# Design review of a nanobody against a DUF6968 domain-containing protein

The site on this DUF6968 domain-containing protein from Xanthomonadaceae posed a mixed chemical problem. The target offered two nonpolar patches, one around a helix and one rich in aromatic rings, along with a strand whose backbone could form hydrogen bonds. Acidic and basic side chains were scattered among them, so a binder had to cover greasy surface while accommodating both charges.

All complexes were modelled, and all outcomes were predictions rather than measurements. Numbering runs sequentially along each chain and follows no antibody scheme.

Target sequence: MTERIAERSLQYAVRGGGQRKDLVIRIFSPFIVPVGSVNFEVDGVVAGCRWELEGLPEKVSDTTYGADSVQALQLAANIDGVLAALRDKYDFYFRSGEPYFED

Starting nanobody: QVQLQESGGGLVQAGGSLRLSCAASRSIFKYPNTNWYRQPPGMQRELVATIQRGGFTFYADSVKGRFTISRDRARNTVYLQMNSLKPEDTGVYYCNAALGSDTADSDLAYWGQGTQVTVSS

Predicted structure:
Amino acid sequence: MTERIAERSLQYAVRGGGQRKDLVIRIFSPFIVPVGSVNFEVDGVVAGCRWELEGLPEKVSDTTYGADSVQALQLAANIDGVLAALRDKYDFYFRSGEPYFED
Amino acid sequence: QVQLQESGGGLVQAGGSLRLSCAASRSIFKYPNTNWYRQPPGMQRELVATIQRGGFTFYADSVKGRFTISRDRARNTVYLQMNSLKPEDTGVYYCNAALGSDTADSDLAYWGQGTQVTVSS
Repeated sequence: MTERIAERSLQYAVRGGGQRKDLVIRIFSPFIVPVGSVNFEVDGVVAGCRWELEGLPEKVSDTTYGADSVQALQLAANIDGVLAALRDKYDFYFRSGEPYFED
Repeated sequence: QVQLQESGGGLVQAGGSLRLSCAASRSIFKYPNTNWYRQPPGMQRELVATIQRGGFTFYADSVKGRFTISRDRARNTVYLQMNSLKPEDTGVYYCNAALGSDTADSDLAYWGQGTQVTVSS
């Protein structure tokens, strides 16, 4: 069972100046992929790290895999990449109200 | 907005090979998952292969060992190399950029128009 190990609270709005709403990003403890737990073959040791965004109208979550738990965690923790992909639809802010991305 | 365009489909005999390409109008490297789906005649769309932003790949059991997903970051293009093709591989193949495994059918995912693959016996 994975535990939440990190959290970040932000705000978002629909692009174009909509109402601001709460957004929570969660990252969970990395794990070694158990034999037979996935629907793909594992060649050697593989680790996973789950992350999720809560607060958007859509459910956004995934498990990021890597060669070890450090790599899986590093890739999952790159939340800026995920948020940047969402900028087609949303603007993001720190809880202070400042824009999350400097453009 | 990201626009995705598939190419490389066609008619091929069983045992043959095809290479599909999915060109993106701009970089898709920040998306956690880039996928190939297929829709067989009269059936629902099904996941075929995934490449994650970290390079990790997945395959459906039905194509494992025969299909290879890859990408060229410089050309914003994802490929599906299909070898040892079977009539059961016939369908429309779609590429897709998604934020997670549960977003493929949402407004957060981008889909190509599809390319037809027909494998004759």

Initially, the binder's CDR1 lay against target W51, V82 and A85. CDR2 covered target F40 and Y65, while CDR3 reached target residues E58 to S61, L86, D88 and K89. In each round, a script changed the incumbent, meaning the best design so far.

## Round 1: K30->M/S101->E

Binder K30 in CDR1 only grazed target G81, A84 and A85, and S101 in CDR3 hardly met target S61 and D62. The variant ranked better and became the incumbent.

M30 settled against target G81, plausibly suiting that small, nonpolar surface better than lysine. E101 formed a backbone-to-backbone hydrogen bond with target S61, despite sitting near the like-charged D62. Neither change could be credited alone.

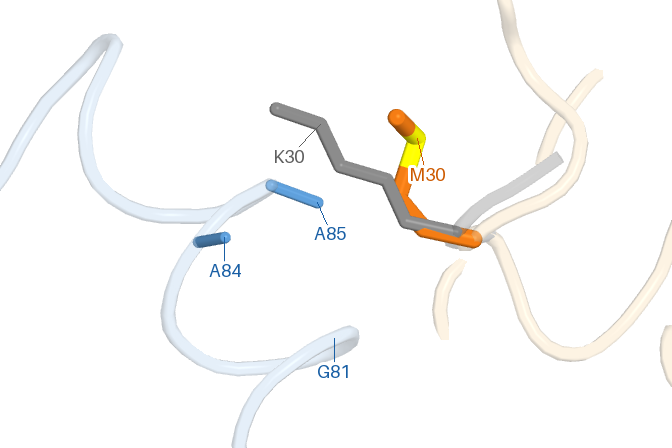
K30->M beside target G81, A84 and A85, with the old side chain gray, the new one orange and target residues blue. Throughout, dashed lines are the polar contacts of just the one model drawn; only those that persist from model to model count as bonds in the text.

## Round 2: D102->L/T103->H

In CDR3, binder D102 formed a salt bridge with target K59 and a hydrogen bond with S61, while T103 rested on target V60. This pair was far inferior by the score and was dropped.

No reliable binding pose emerged. Leucine could supply neither polar interaction, though the bulkier histidine may also have interfered.

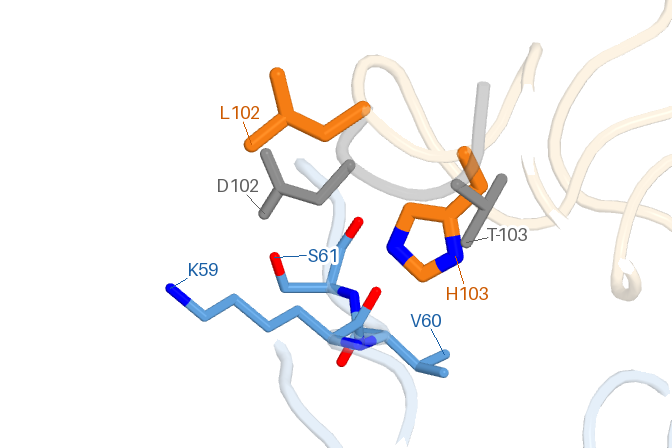
D102->L/T103->H near target K59, V60 and S61.

## Round 3: G54->Y

Binder G54 in CDR2 made only glancing contact with target L75. Tyrosine here was expected to reduce affinity sharply, so glycine stayed.

The variant could not be placed with confidence. The loop may have lacked room for a ring, or needed a backbone shape that glycine adopts most easily.

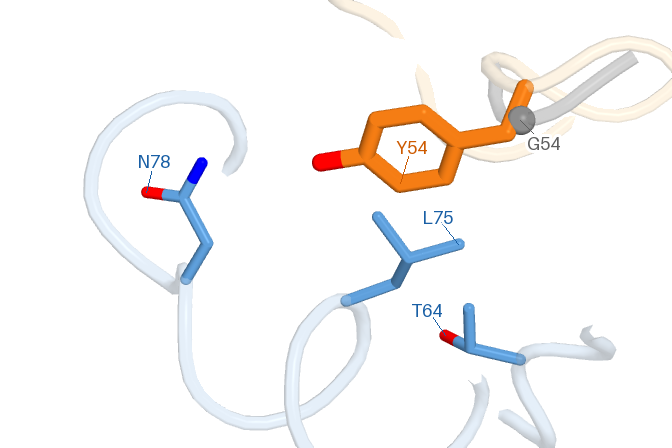
G54->Y near target T64, L75 and N78.

## Round 4: E101->H

Binder E101 paired its backbone with target S61 and carried a negative charge close to target D62. The histidine variant ranked worse and was set aside.

H101 merely brushed target D62 and lost the pairing, although binder Y31 gained a hydrogen bond to the backbone of target A85. Holding the strand apparently mattered more than relieving charge repulsion.

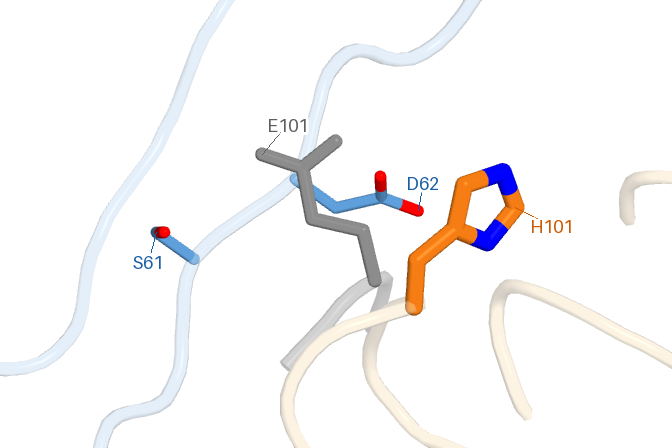
E101->H beside target S61 and D62.

## Round 5: M30->L/L108->H

Binder M30 lay against target G81, and L108 in CDR3 against target E58 and L86. By the score the result was inferior, and the incumbent stood.

L30 covered target G81, A84 and A85, while H108 met target L86, K89 and Y90 and hydrogen-bonded to the last. However, binder D102 lost its hydrogen bond to target S61, and binder D107 its salt bridge to target K89. The new contacts perhaps came at the price of an unsettled CDR3.

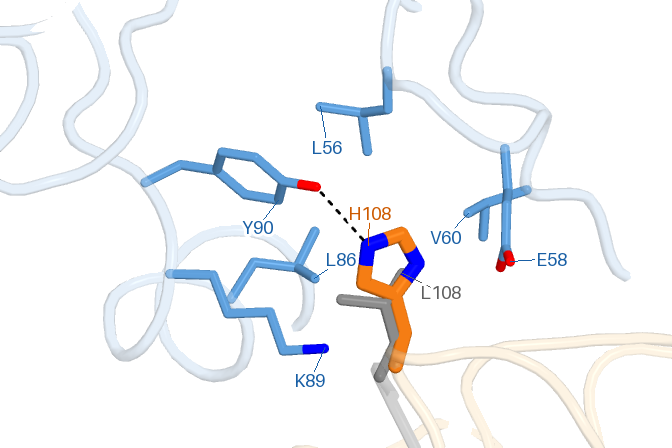
L108->H among target E58, L86, K89 and Y90.

## Round 6: T57->K

Binder T57 in CDR2 scarcely reached target F40. With lysine the design ranked about the same, and the incumbent was retained.

K57 lay against target E41, forming both a salt bridge and a backbone pairing, and binder framework residue D61 gained a hydrogen bond to target N39. These additions did not explain the unchanged ranking.

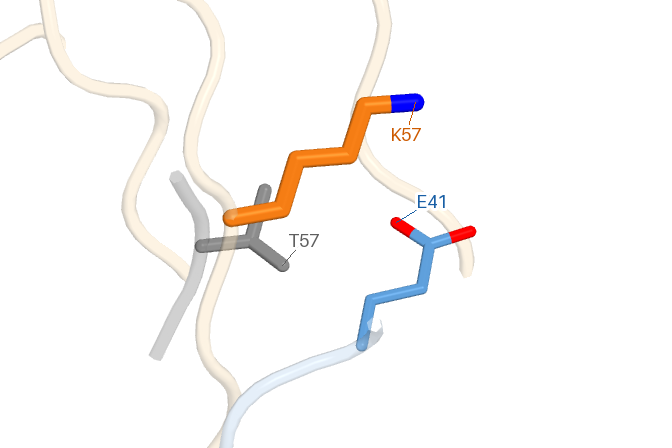
T57->K beside target E41.

## Round 7: E101->T/D102->E

Binder E101 paired with the backbone of target S61, while D102 bonded to target S61 and K59. A large reduction in affinity was expected, and neither change was kept.

Those bonds disappeared, leaving T101 barely in contact and the acid of E102 near target D62. Farther away, binder P32 left target V82, and binder R53 lost its bond to target N78. Disturbing this stretch of CDR3 may have shifted the whole nanobody.

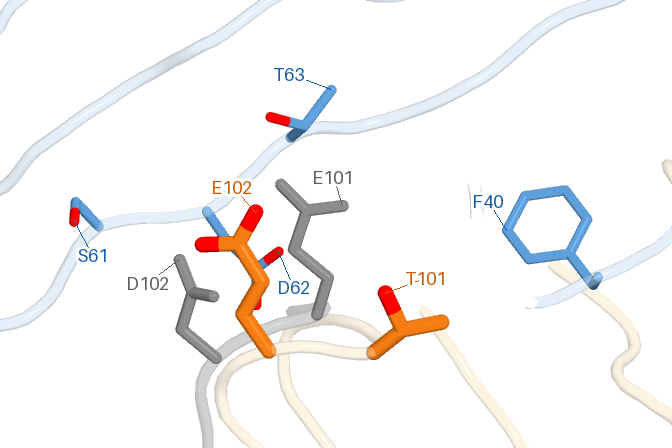
E101->T/D102->E near target S61, D62 and T63, with the old binder laid onto the new pose.

## Round 8: R26->Q/Y31->N

In CDR1, binder R26 formed a salt bridge with target D88, and Y31 leaned on target A85. The pair ranked worse and was discarded.

Q26 had no consistent partner, and N31 only skimmed target A85. Losing the charge pair, the ring's broad surface or both could have accounted for the decline.

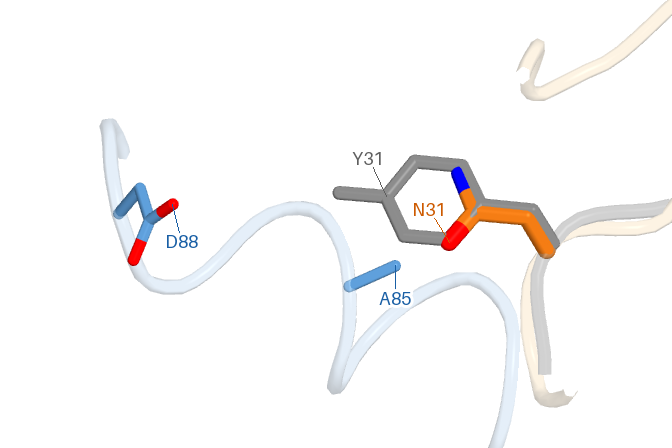
Y31->N near target A85 and D88.

## Round 9: F56->P/F58->N

Binder F56 covered target V46, Y65 and G66, while its CDR2 neighbour F58 sat against target F40 and Y65. The variant ranked far worse, so both phenylalanines remained.

Its pose was uncertain. Removing both rings probably stripped the cover from the target's aromatic patch, and proline may also have distorted the binder's backbone.

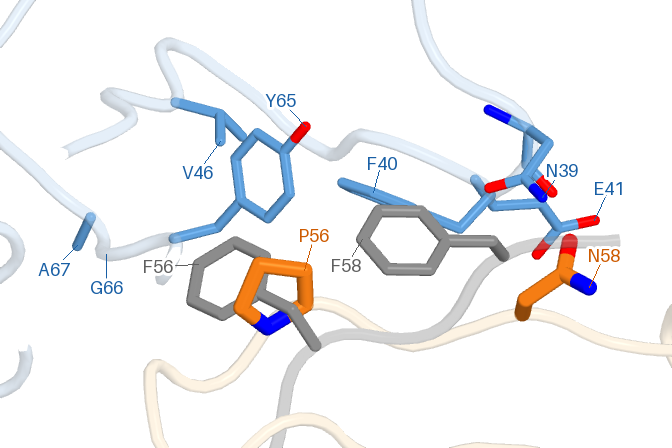
F56->P/F58->N near target F40, V46, Y65 and G66.

## Round 10: P32->K

Binder P32 in CDR1 nestled against target W51 and V82. Lysine proved inferior by the score and was not adopted.

K32 lay on target A85 instead, and binder R53 lost its hydrogen bond to the backbone of target N78. A long, charged chain seemed less suited to this nonpolar spot than a compact ring.

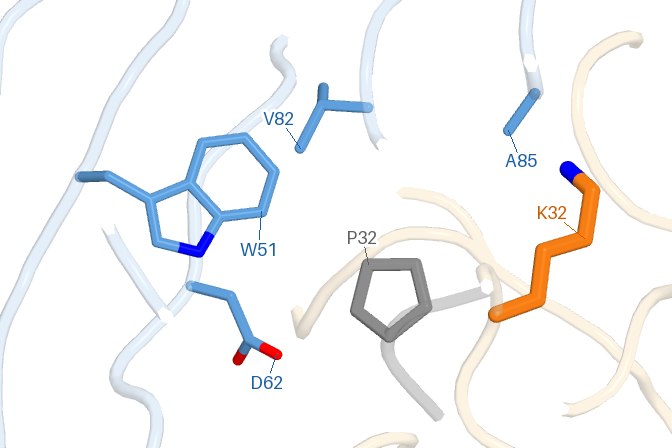
P32->K near target W51, D62, V82 and A85.

## Round 11: L99->Q

Binder L99 in CDR3 made nonpolar contact with target L86. Glutamine was expected to reduce affinity greatly, and the incumbent held.

No dependable complex was predicted. An amide among hydrocarbon side chains would likely have given up its water without finding replacement hydrogen bonds.

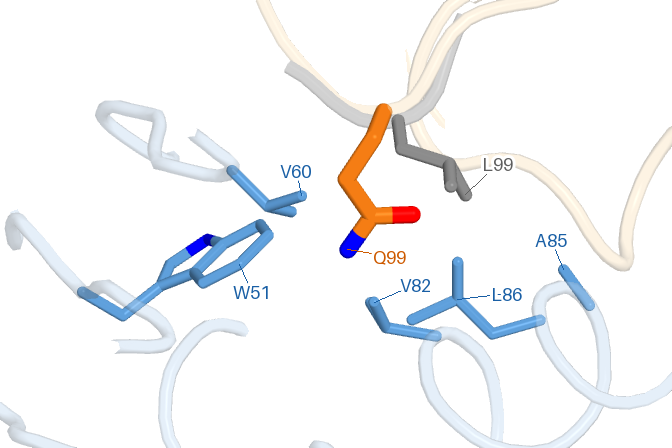
L99->Q near target W51, V60, V82 and L86, with the variant laid onto the earlier design's pose.

## Round 12: R26->H/Y110->R

Both binder residues engaged target D88, R26 through a salt bridge and Y110 in CDR3 through a hydrogen bond. The variant was roughly level by the score and was not carried forward.

H26 made no lasting contact, but R110 took over the salt bridge. One arginine may have compensated for the other, suggesting that target D88 could be served from either loop.

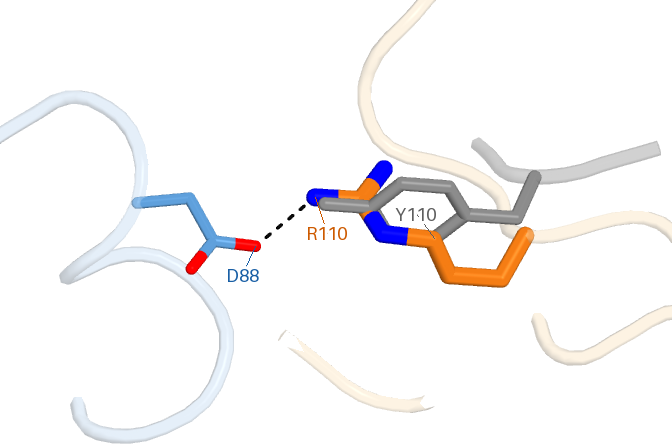
Y110->R beside target D88.

## Round 13: T57->K/L99->M

Binder T57 lay at the fringe of target F40, and L99 rested on target L86. Together the changes were expected to enhance affinity, and both entered the incumbent.

K57 again made its salt bridge and backbone pairing with target E41, while M99 stayed on target L86. Binder M30, F58 and Y59 gained contact with target A85, V38 and E41, respectively, although binder D102 and D107 lost polar links. Since T57->K alone had made little difference, the gain probably required methionine, by itself or together with lysine. Unlike glutamine, methionine kept the position nonpolar.

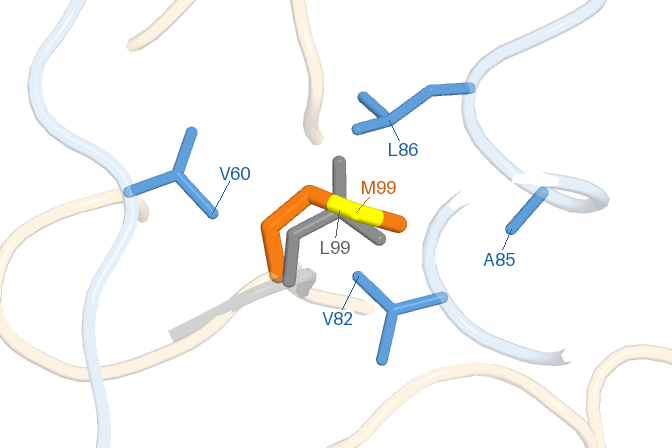
L99->M among target V60, V82, A85 and L86.

## Round 14: D107->N

Binder D107 in CDR3 now made backbone hydrogen bonds to target E58 and K89, with its charge near the acid of E58. The neutral amide was superior by the score and joined the incumbent.

N107 hardly touched either residue, and binder S106 lost a hydrogen bond to target E58. Elsewhere, binder P32 and Q52 gained contacts with target D62, and binder R53 with target V82. With the salt bridge to target K89 already gone, the aspartate's charge may have been mostly a source of repulsion.

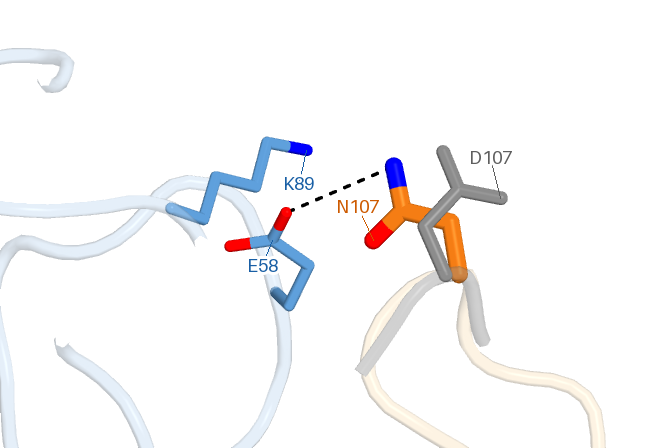
D107->N near target E58 and K89.

## Round 15: P32->N/R53->K

Binder P32 sat against target W51, D62 and V82. Binder R53 in CDR2 also touched target V82 and hydrogen-bonded to the backbone of target L75 and N78. The variant ranked far worse and was rejected.

N32 gained hydrogen bonds to target D62, T63 and T64, and K53 kept the bond to target L75. Yet neither covered target V82, the link to target N78 vanished, and binder K57 lost its backbone pairing with target E41. The added polar bonds apparently could not offset these losses, though neither change was isolated.

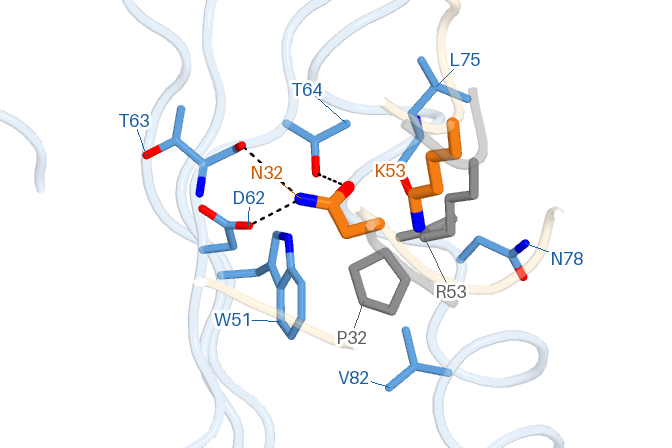
P32->N/R53->K near target W51, D62, L75, N78 and V82.

## Round 16: Y31->L/G100->Y

Binder Y31 rested on target A85, while G100 in CDR3 lightly touched target S61 and D62. The score placed this variant far below the incumbent, which remained.

No trustworthy pose was found. A ring at position 100 may have crowded the backbone pairing on either side, but the loss of Y31 could also have contributed.

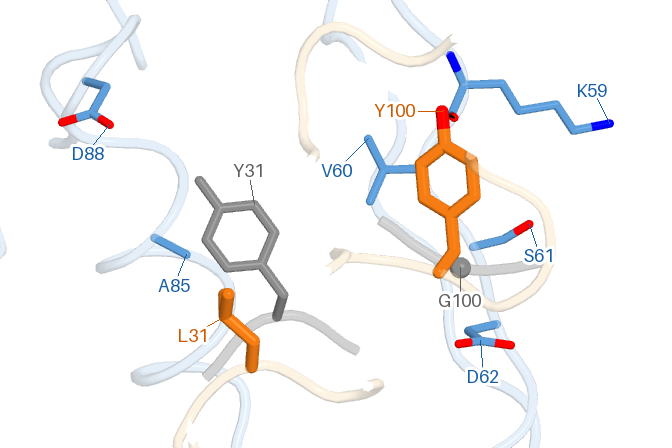
Y31->L/G100->Y near target S61, D62, A85 and D88.

## The final design

The best design came from round 14 and carried K30->M/T57->K/L99->M/S101->E/D107->N. It ranked far better than the start, and its interface was predicted with confidence.

Final nanobody: QVQLQESGGGLVQAGGSLRLSCAASRSIFMYPNTNWYRQPPGMQRELVATIQRGGFKFYADSVKGRFTISRDRARNTVYLQMNSLKPEDTGVYYCNAAMGEDTADSNLAYWGQGTQVTVSS

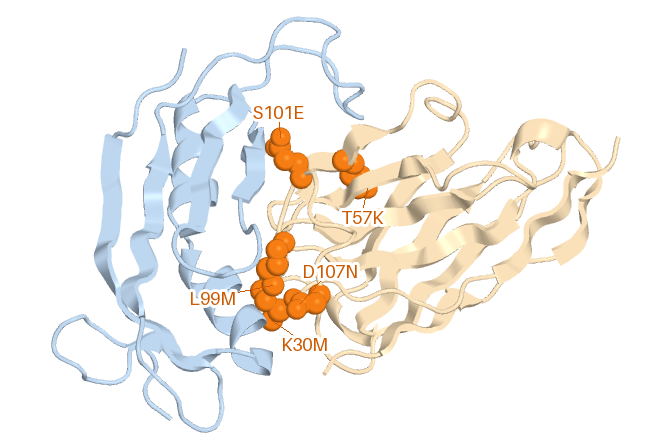
The whole final complex, with the target pale blue, the binder pale orange and side chains that differ from the start as orange spheres.

## What this target wants from a binder

The predictions favored nonpolar cover on both patches. Binder F56 and F58 supplied rings around target F40 and Y65, compact P32 fitted against target W51 and V82, and M99 covered target V60, A85 and L86. Binder M30, Y31 and L108 extended that cover along the helix.

The favored polar contacts often involved backbone. Binder M99 and E101 paired with target S61, Q52 bonded to target T63 and Y65, and R53 reached target L75 and N78. Basic side chains faced target acids, with K57 at E41 and an arginine, at binder position 26 or 110, at D88. Near target E58, a neutral residue at binder position 107 was preferred in the final setting.

The predictions argued against tyrosine at binder G54, a polar residue at 99 and lysine at 32, and against giving up E101. Paired changes also cast doubt on bulk at G100 and on replacing Y31, R53, F56, F58 or D102. Extra hydrogen bonds or salt bridges did not by themselves assure a better rank, and the favored designs kept both the nonpolar cover and the strand pairing intact.